Client: The target is an archaeal SHSP domain-containing protein, with this sequence: MAKTTKSELPEVLPEVCVNHDKEKYHIEIELPGVKKEDIDLEVGEDSLCIRAPREDAVYTACYSLAHSVDTGDVSARFDNGLLTVKAAFKHPIRVGVKIPIE

The starting minibinder is: GVVFEKNSIKPEDFEDPGIELLGVKPQPYSLESDDPNAPVELLIMYRVGGMIVLDSVWVPKRKLDRAIRRYRRYLRQ

Here is the predicted structure of the unmutated complex.
């Protein structure tokens, strides 16, 4: 096999854990072997896309989000191979009762 | 009861081989009530057309275990 570059490596899904409360996502993405500076994370109102190369593979995934996000209120931290993303909802979740009108 | 009108994915939709269930997870914030009728959010993660989709399904707490089992039938091993 000729020279292998990061763009020619196999693409794999990272392990991901998605939780949220009424106001924000808390998403944990496992990226072992990745350097922080090589992580490409993009968060849109209804999407999260990640690309993160490592020595023998590229983590790549795009997620369509269940709850729209305020893109002005997103933070991410990478430590010990774990990317933690906190993204506030554009519209906090309400759990209420609709009242019929007679 | 509590009704959230949404075209949420149903367990039977995973009979379509083009839709692959990846995970089913009740969201902890929605489990806090002791009321058996309280709505619980199930977050459904699935793949279709190269995209991973997160979708919310709301079920009464008393029906939660059955709902989870209905979706998890379609998890691939």
């Amino acid at each position: 096999m000729a020279k292998t570059t990061k763009s020619e490596l196999p693409e794999v899904l990272p392990e991901v854990c998605v939780n949220h409360d009424k106001e924000k996502y808390h998403i944990e993405i496992e990226l072992p072997g990745v350097k922080k500076e090589d992580i490409d994370l993009e968060v849109g109102e209804d999407s999260l896309c990640i690309r993160a190369p490592r020595e023998d593979a590229v983590y790549t995934a795009c997620y369509s989000l269940a709850h729209s996000v305020d893109t002005g209120d997103v933070s991410a931290r990478f430590d010990n191979g774990l990317l933690t993303v906190k993204a506030a909802f554009k519209h906090p979740i309400r759990v209420g009762v609709k009242i019929p009108i007679e | 009861g509590v009704v959230f009108e949404k075209n949420s994915i149903k367990p039977e939709d995973f009979e379509d081989p083009g839709i692959e269930l990846l995970g089913v997870k009740p969201q902890p914030y929605s489990l806090e009530s002791d009321d058996p009728n309280a709505p619980v959010e199930l977050l459904i993660m699935y793949r279709v057309g190269g995209m991973i989709v997160l979708d919310s399904v709301w079920v009464p707490k008393r029906k939660l275990d059955r709902a989870i089992r209905r979706y998890r039938r379609y998890l691939r091993q």

Consultant: All structures and binding outcomes here are computed, with no experimental measurement behind them.

Client: Is a variant with K25F, Q27D, L42I and I52T a stronger or weaker binder than the starting baseline?

Consultant: Far weaker, by prediction, with no reliable bound pose. In the baseline, binder Lys25 and Gln27 hydrogen-bond to target Asn19 and His20. Binder Ile52 pairs its backbone with target Cys62 and Ser64 and rests against Leu13 and Tyr63, while binder Leu42 makes no lasting contact. Threonine may suit that hydrophobic patch poorly, but no single mutation can be blamed.

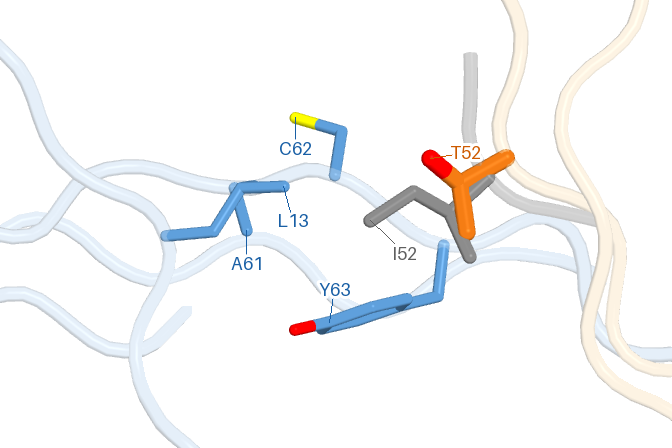
I52T beside target Leu13, Cys62 and Tyr63, with the old side chain gray, the new one orange and the target blue. Throughout, dashed lines are the polar contacts of just the one model drawn; the discussion ignores those that don't recur across predictions.

Client: If the binder carries K25E, E41K, L54S and S56L, does binding get stronger?

Consultant: No, it is predicted to weaken greatly, with no dependable placement. Binder Glu41 normally hydrogen-bonds to target His20 and His67, Ser56 also bonds to His67, and Leu54 covers target Val18 and Leu65. Two charge reversals and two polarity swaps probably disturb several anchors at once.

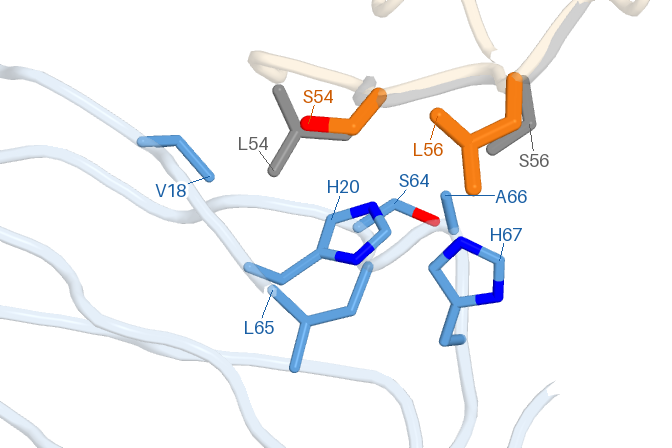
L54S and S56L, overlaid on the earlier pose, near target Val18, Leu65 and His67.

Client: Are Q27D and Y29S expected to enhance or reduce affinity?

Consultant: They are expected to reduce it sharply, and the pose becomes uncertain. The ring of binder Tyr29 lies against target His20, Asp21, Lys22 and Ile93, a spread that serine can hardly cover. Aspartate also lacks the amide donor that Gln27 can offer the target's His20 backbone.

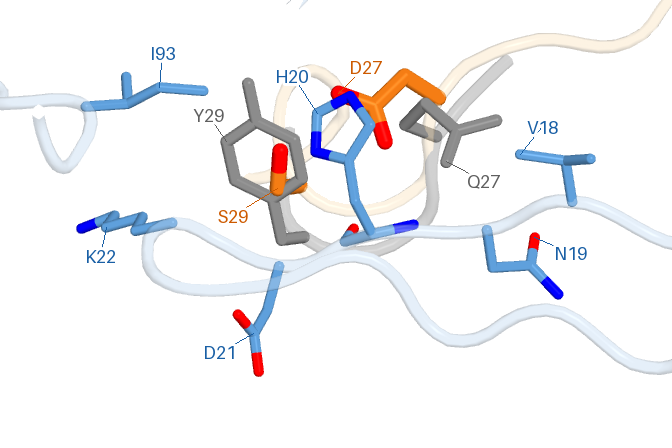
Y29S and Q27D near target His20, Asp21, Lys22 and Ile93.

Client: Is the K25N, R47I variant stronger or weaker?

Consultant: Much weaker in the prediction, with no settled pose. Binder Arg47 only grazes target Leu13, and asparagine may lack the reach of Lys25 toward target Asn19. Either change could be responsible.

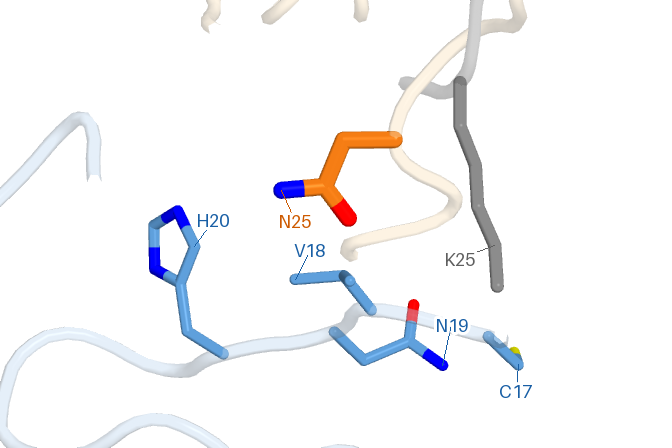
K25N, overlaid on the earlier pose, beside target Val18 and Asn19.

Client: Would K25M with W58E strengthen binding?

Consultant: No, predicted binding stays about the same, so the baseline stands. Binder Met25 trades the Asn19 hydrogen bond for packing against target Val18, and Glu58 gives up tryptophan's contact with target Val95. Binder Ser56 loses its bond to His67, while Gln27 gains one to the Val18 backbone and Leu43 meets His20. The gains may offset the losses.

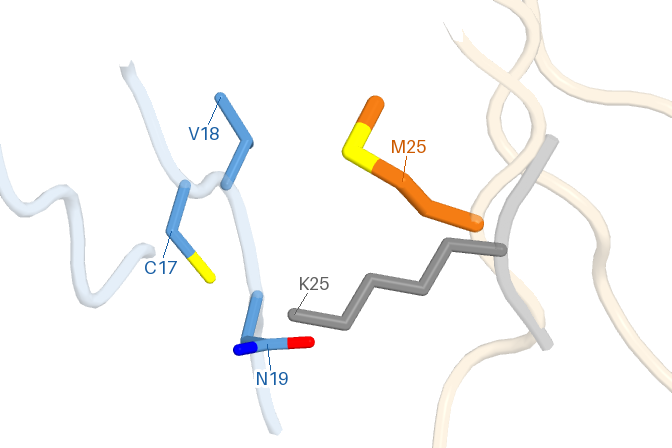
K25M beside target Val18 and Asn19.

Client: Should V3D and L43M enhance or reduce affinity?

Consultant: They are expected to enhance it, and both join the baseline. Binder Met43 touches target Val18 as leucine does, and neither residue at position 3 makes steady contact. The main change is nearby: binder Val2 forms backbone hydrogen bonds with target Gly96 and Lys98, and Phe4 settles against Val97. Securing the target's tail plausibly outweighs Leu54's lost contact with target Leu65, though neither mutation can take the credit alone.

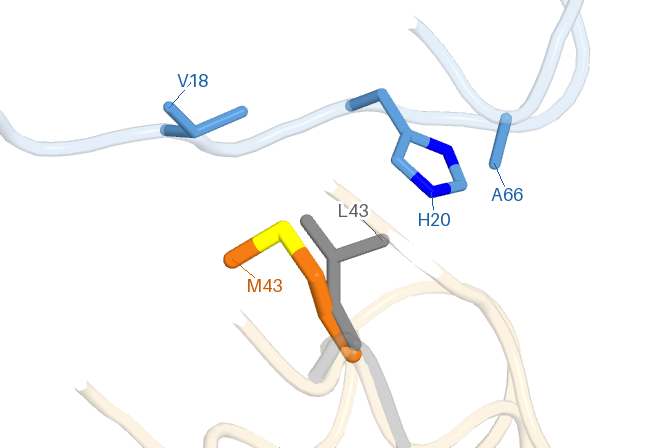
L43M near target Val18, His20 and Ala66.

Client: Is a P28K, D55E variant stronger or weaker than this baseline?

Consultant: Stronger, as modelled, so both are kept. Binder Pro28 only brushes target Asn19, and lysine makes no steady contact. Binder Glu55 skims target Ala66 just as aspartate does, and Leu54 loses a contact with target Tyr63. The contacts don't explain the gain.

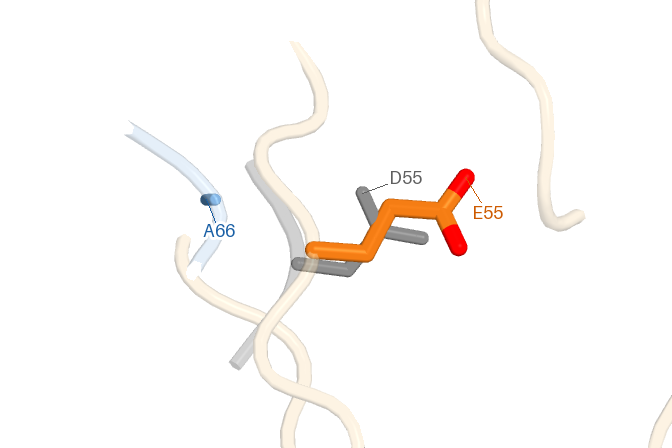
D55E beside target Ala66.

Client: With M51E and L54M, does binding get stronger?

Consultant: No, it is predicted to weaken. Binder Met51 lies across target Cys62, Tyr63 and Ser64, whereas glutamate merely grazes Ser64, and neighboring Ile52 loses its backbone bond to Cys62. Binder Met54 keeps leucine's contacts and adds Tyr63, while Met43 shifts from Val18 to Ala66. Looser strand pairing is a plausible cause.

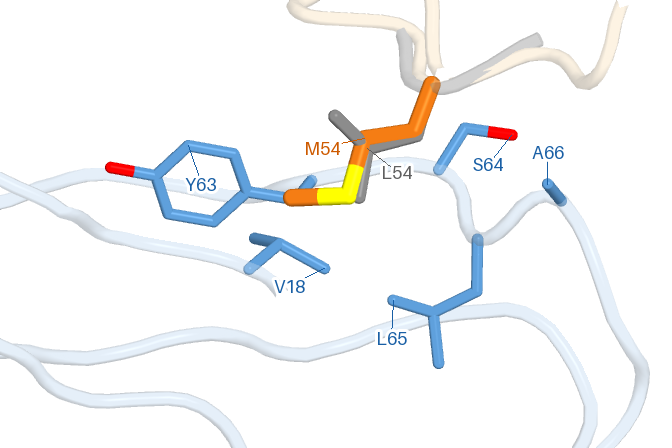
L54M among target Val18, Tyr63 and Leu65.

Client: Are K25Y and Q27N expected to enhance or reduce affinity?

Consultant: The expectation is a large reduction, with no trustworthy pose. Tyrosine puts a rigid ring where flexible binder Lys25 reaches target Asn19. Asparagine keeps the amide of Gln27 but may be too short to bond to the target's His20 backbone.

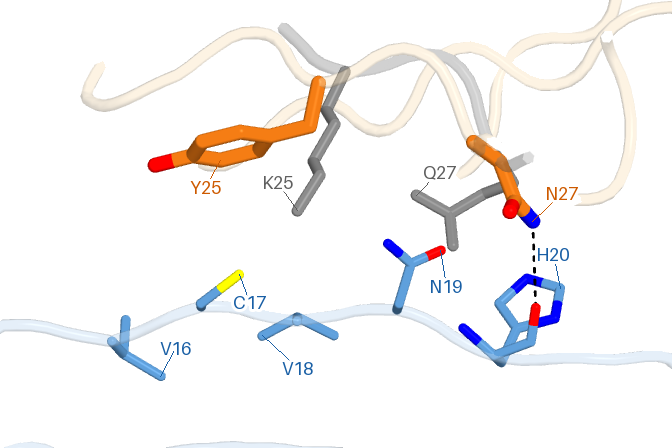
Q27N and K25Y near target Val18, Asn19 and His20.

Client: Is the E41T, I52Y variant stronger or weaker?

Consultant: Far weaker, by prediction, and it cannot be placed reliably. Threonine lacks the length and charge with which binder Glu41 bridges target His20 and His67. Tyrosine may also fit poorly where Ile52 meets target Leu13 and Tyr63.

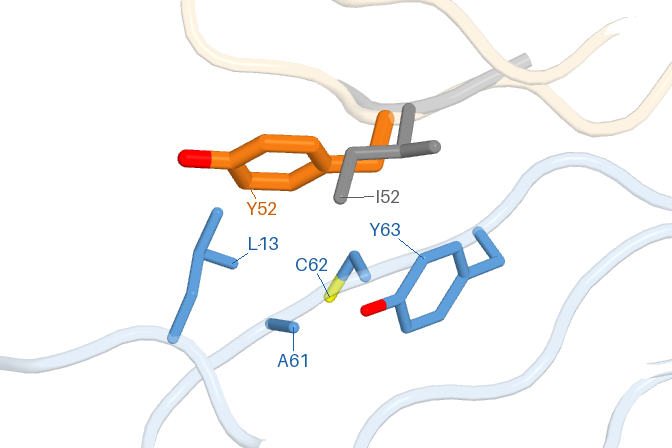
I52Y beside target Leu13 and Tyr63.

Client: If the binder has M45Y and L54N, does binding strengthen?

Consultant: No, modelled binding falls steeply, without a clear pose. Binder Met45 lightly touches target Val16 and Val18, and tyrosine adds bulk there. Asparagine places a polar group where Leu54 meets target Val18 and Leu65, which is probably unfavorable.

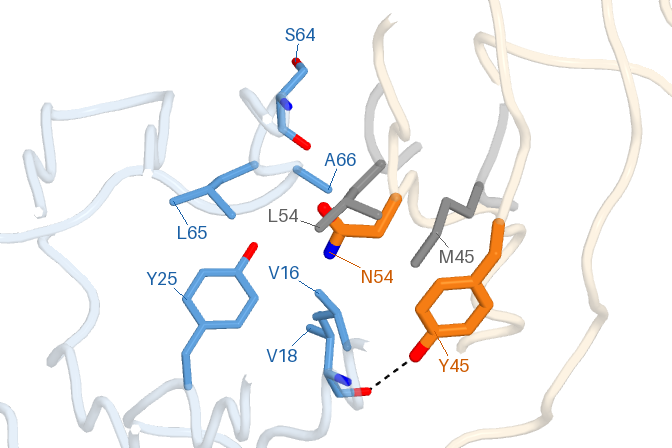
L54N and M45Y near target Val16, Val18 and Leu65.

Client: Should Y29D with L54I enhance or reduce affinity?

Consultant: It is expected to reduce it. Binder Asp29 only grazes target His20 and Asp21 and loses Lys22, and its charge may sit badly beside Asp21. Binder Ile54 keeps the backbone bonds to target Ser64 and Ala66 but exchanges Leu65 for Tyr63. Met43 gains contact with target His20, apparently too little to compensate.

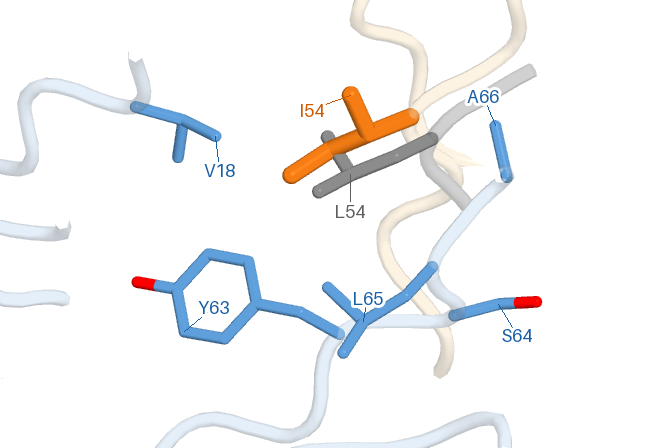
L54I among target Val18, Tyr63 and Leu65.

Client: Is a variant with S8K, G18N, V48E and D65E stronger or weaker?

Consultant: Stronger in the prediction, and all four enter the baseline. None of these binder positions steadily touches the target, before or after. However, binder Val2 gains contact with target Val95, and Asp3 with Lys98, suggesting an indirect improvement along the target's tail.

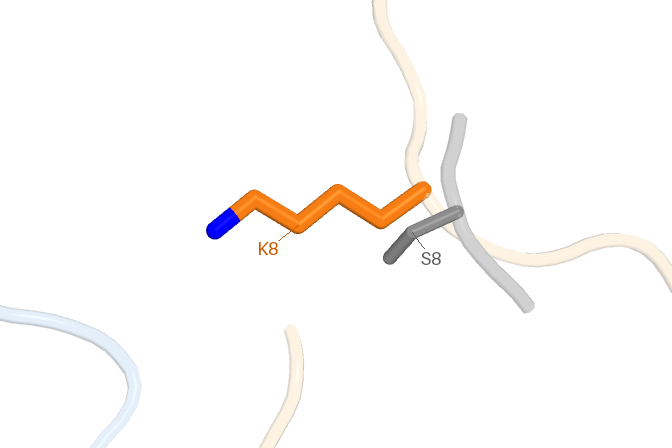
S8K, with no target residue close enough to be drawn.

Client: Would E41A and I52L make binding stronger?

Consultant: No, it is predicted to become far weaker, with an unresolved pose. Alanine cannot make binder Glu41's hydrogen bonds to target His20 and His67. Leucine stays hydrophobic at position 52, though its different branching could also matter against target Leu13 and Tyr63.

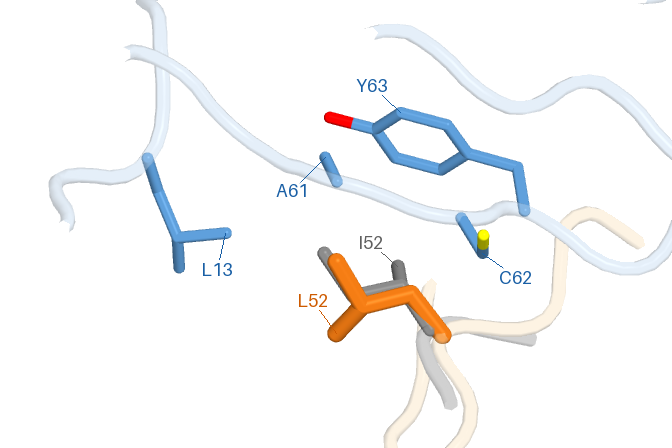
I52L beside target Leu13 and Tyr63.

Client: Are E41Q and S56D expected to enhance or reduce affinity?

Consultant: They are expected to reduce it. Binder Gln41 bonds only to target His67, while Asp56 now bonds to both histidines and Lys25 gains a bond to the target's Val18 backbone. Binder Asp3 and Leu54 lose contact with target Lys98 and Leu65, respectively. A carboxylate at 56 seemingly cannot stand in for one at 41.

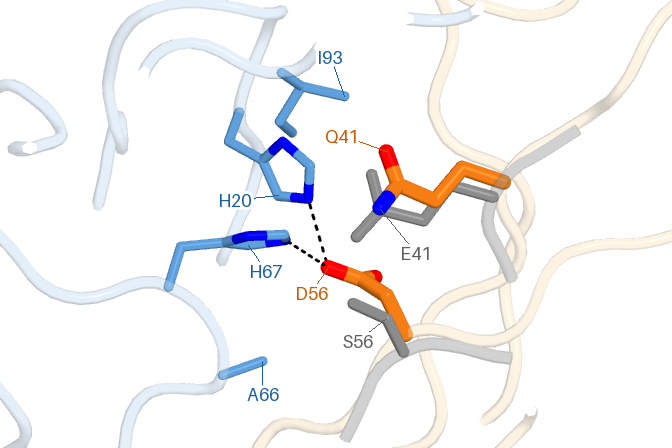
E41Q and S56D near target His20 and His67.

Client: Is the Y29L, L54M variant stronger or weaker?

Consultant: Much weaker, as modelled. Binder Leu29 still touches target Asp21 and Lys22 but loses His20. Binder Met54 keeps its backbone bonds and swaps target Leu65 for Tyr63, and Pro39 gains contact with target Val95. Losing the aromatic ring may matter, but these modest shifts don't fully explain so large a drop.

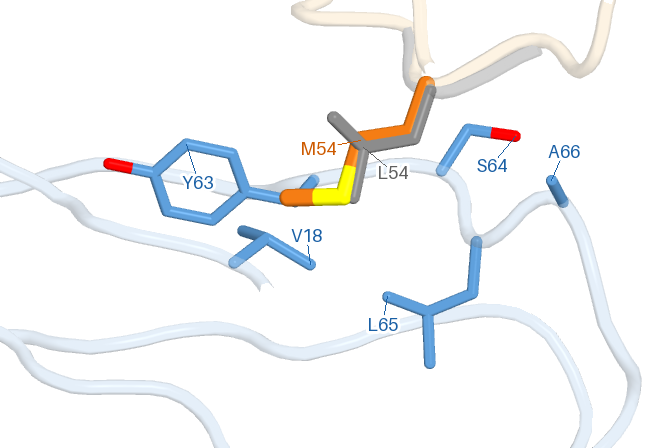
L54M near target Val18, Tyr63 and Leu65.

Client: With P39F, E41F, M45F and I52L, does binding get stronger?

Consultant: No, predicted binding is far weaker, and no convincing pose emerges. Rings replace binder Pro39 against target Val97, Met45 against Val16, and Glu41 between the histidines, while the Ile52 contact is reshaped too. Crowding and lost hydrogen bonds are plausible causes.

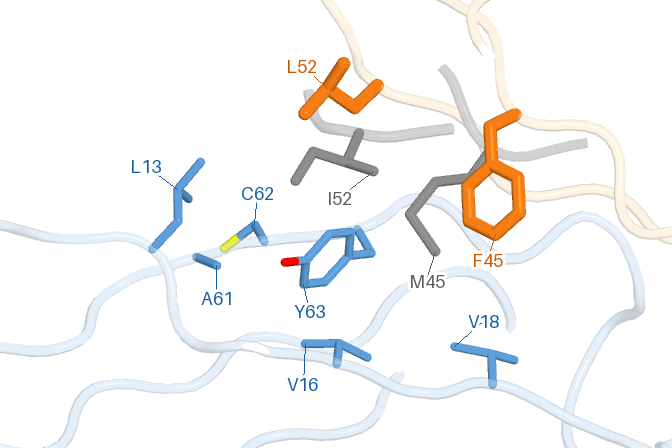
I52L and M45F near target Leu13, Val16 and Tyr63.

Client: Which design comes out best?

Consultant: The baseline carrying V3D, S8K, G18N, P28K, L43M, V48E, D55E and D65E. It has a confidently modelled interface and is predicted to bind far better than the start: GVDFEKNKIKPEDFEDPNIELLGVKPQKYSLESDDPNAPVELMIMYREGGMIVLESVWVPKRKLERAIRRYRRYLRQ

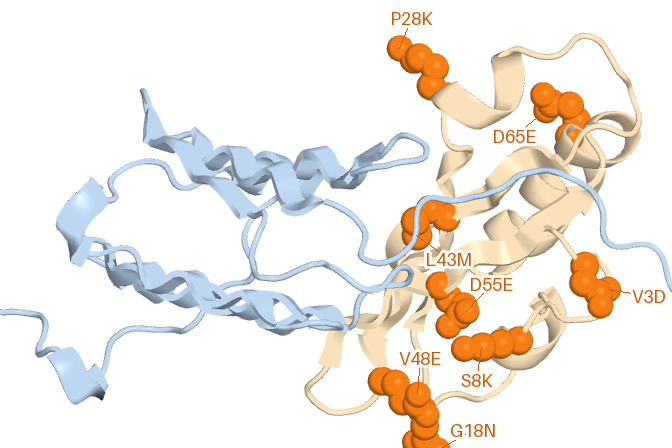
The final complex, with the target pale blue, the binder pale orange and side chains that differ from the start as orange spheres.

Client: What does this target want from a binder?

Consultant: The predictions favor a binder strand that pairs, through positions 52 and 54, with the backbone of target Cys62, Ser64 and Ala66. It should carry hydrophobic side chains: Met51 along the strand, Ile52 against target Leu13 and Tyr63, and Leu54 against Val18 and Leu65.

Around the target's histidines, they favor a carboxylate at binder 41, supported by Gln27 and Ser56, and an aromatic Tyr29 over target His20 to Lys22. Binder 25 seems to suit a long, flexible, uncharged or positive side chain, such as methionine or lysine. Backbone bonds from binder Val2, with packing from Phe4, Pro39 and Trp58, hold the target's tail.

They disfavor polar replacements at binder 51 and 54, smaller residues at 27 and 29, loss of Glu41, and added rings at 25, 45 or 52. The gains come instead from peripheral changes and a conservative swap at 43. Since every variant combines mutations, each single-position preference remains an inference.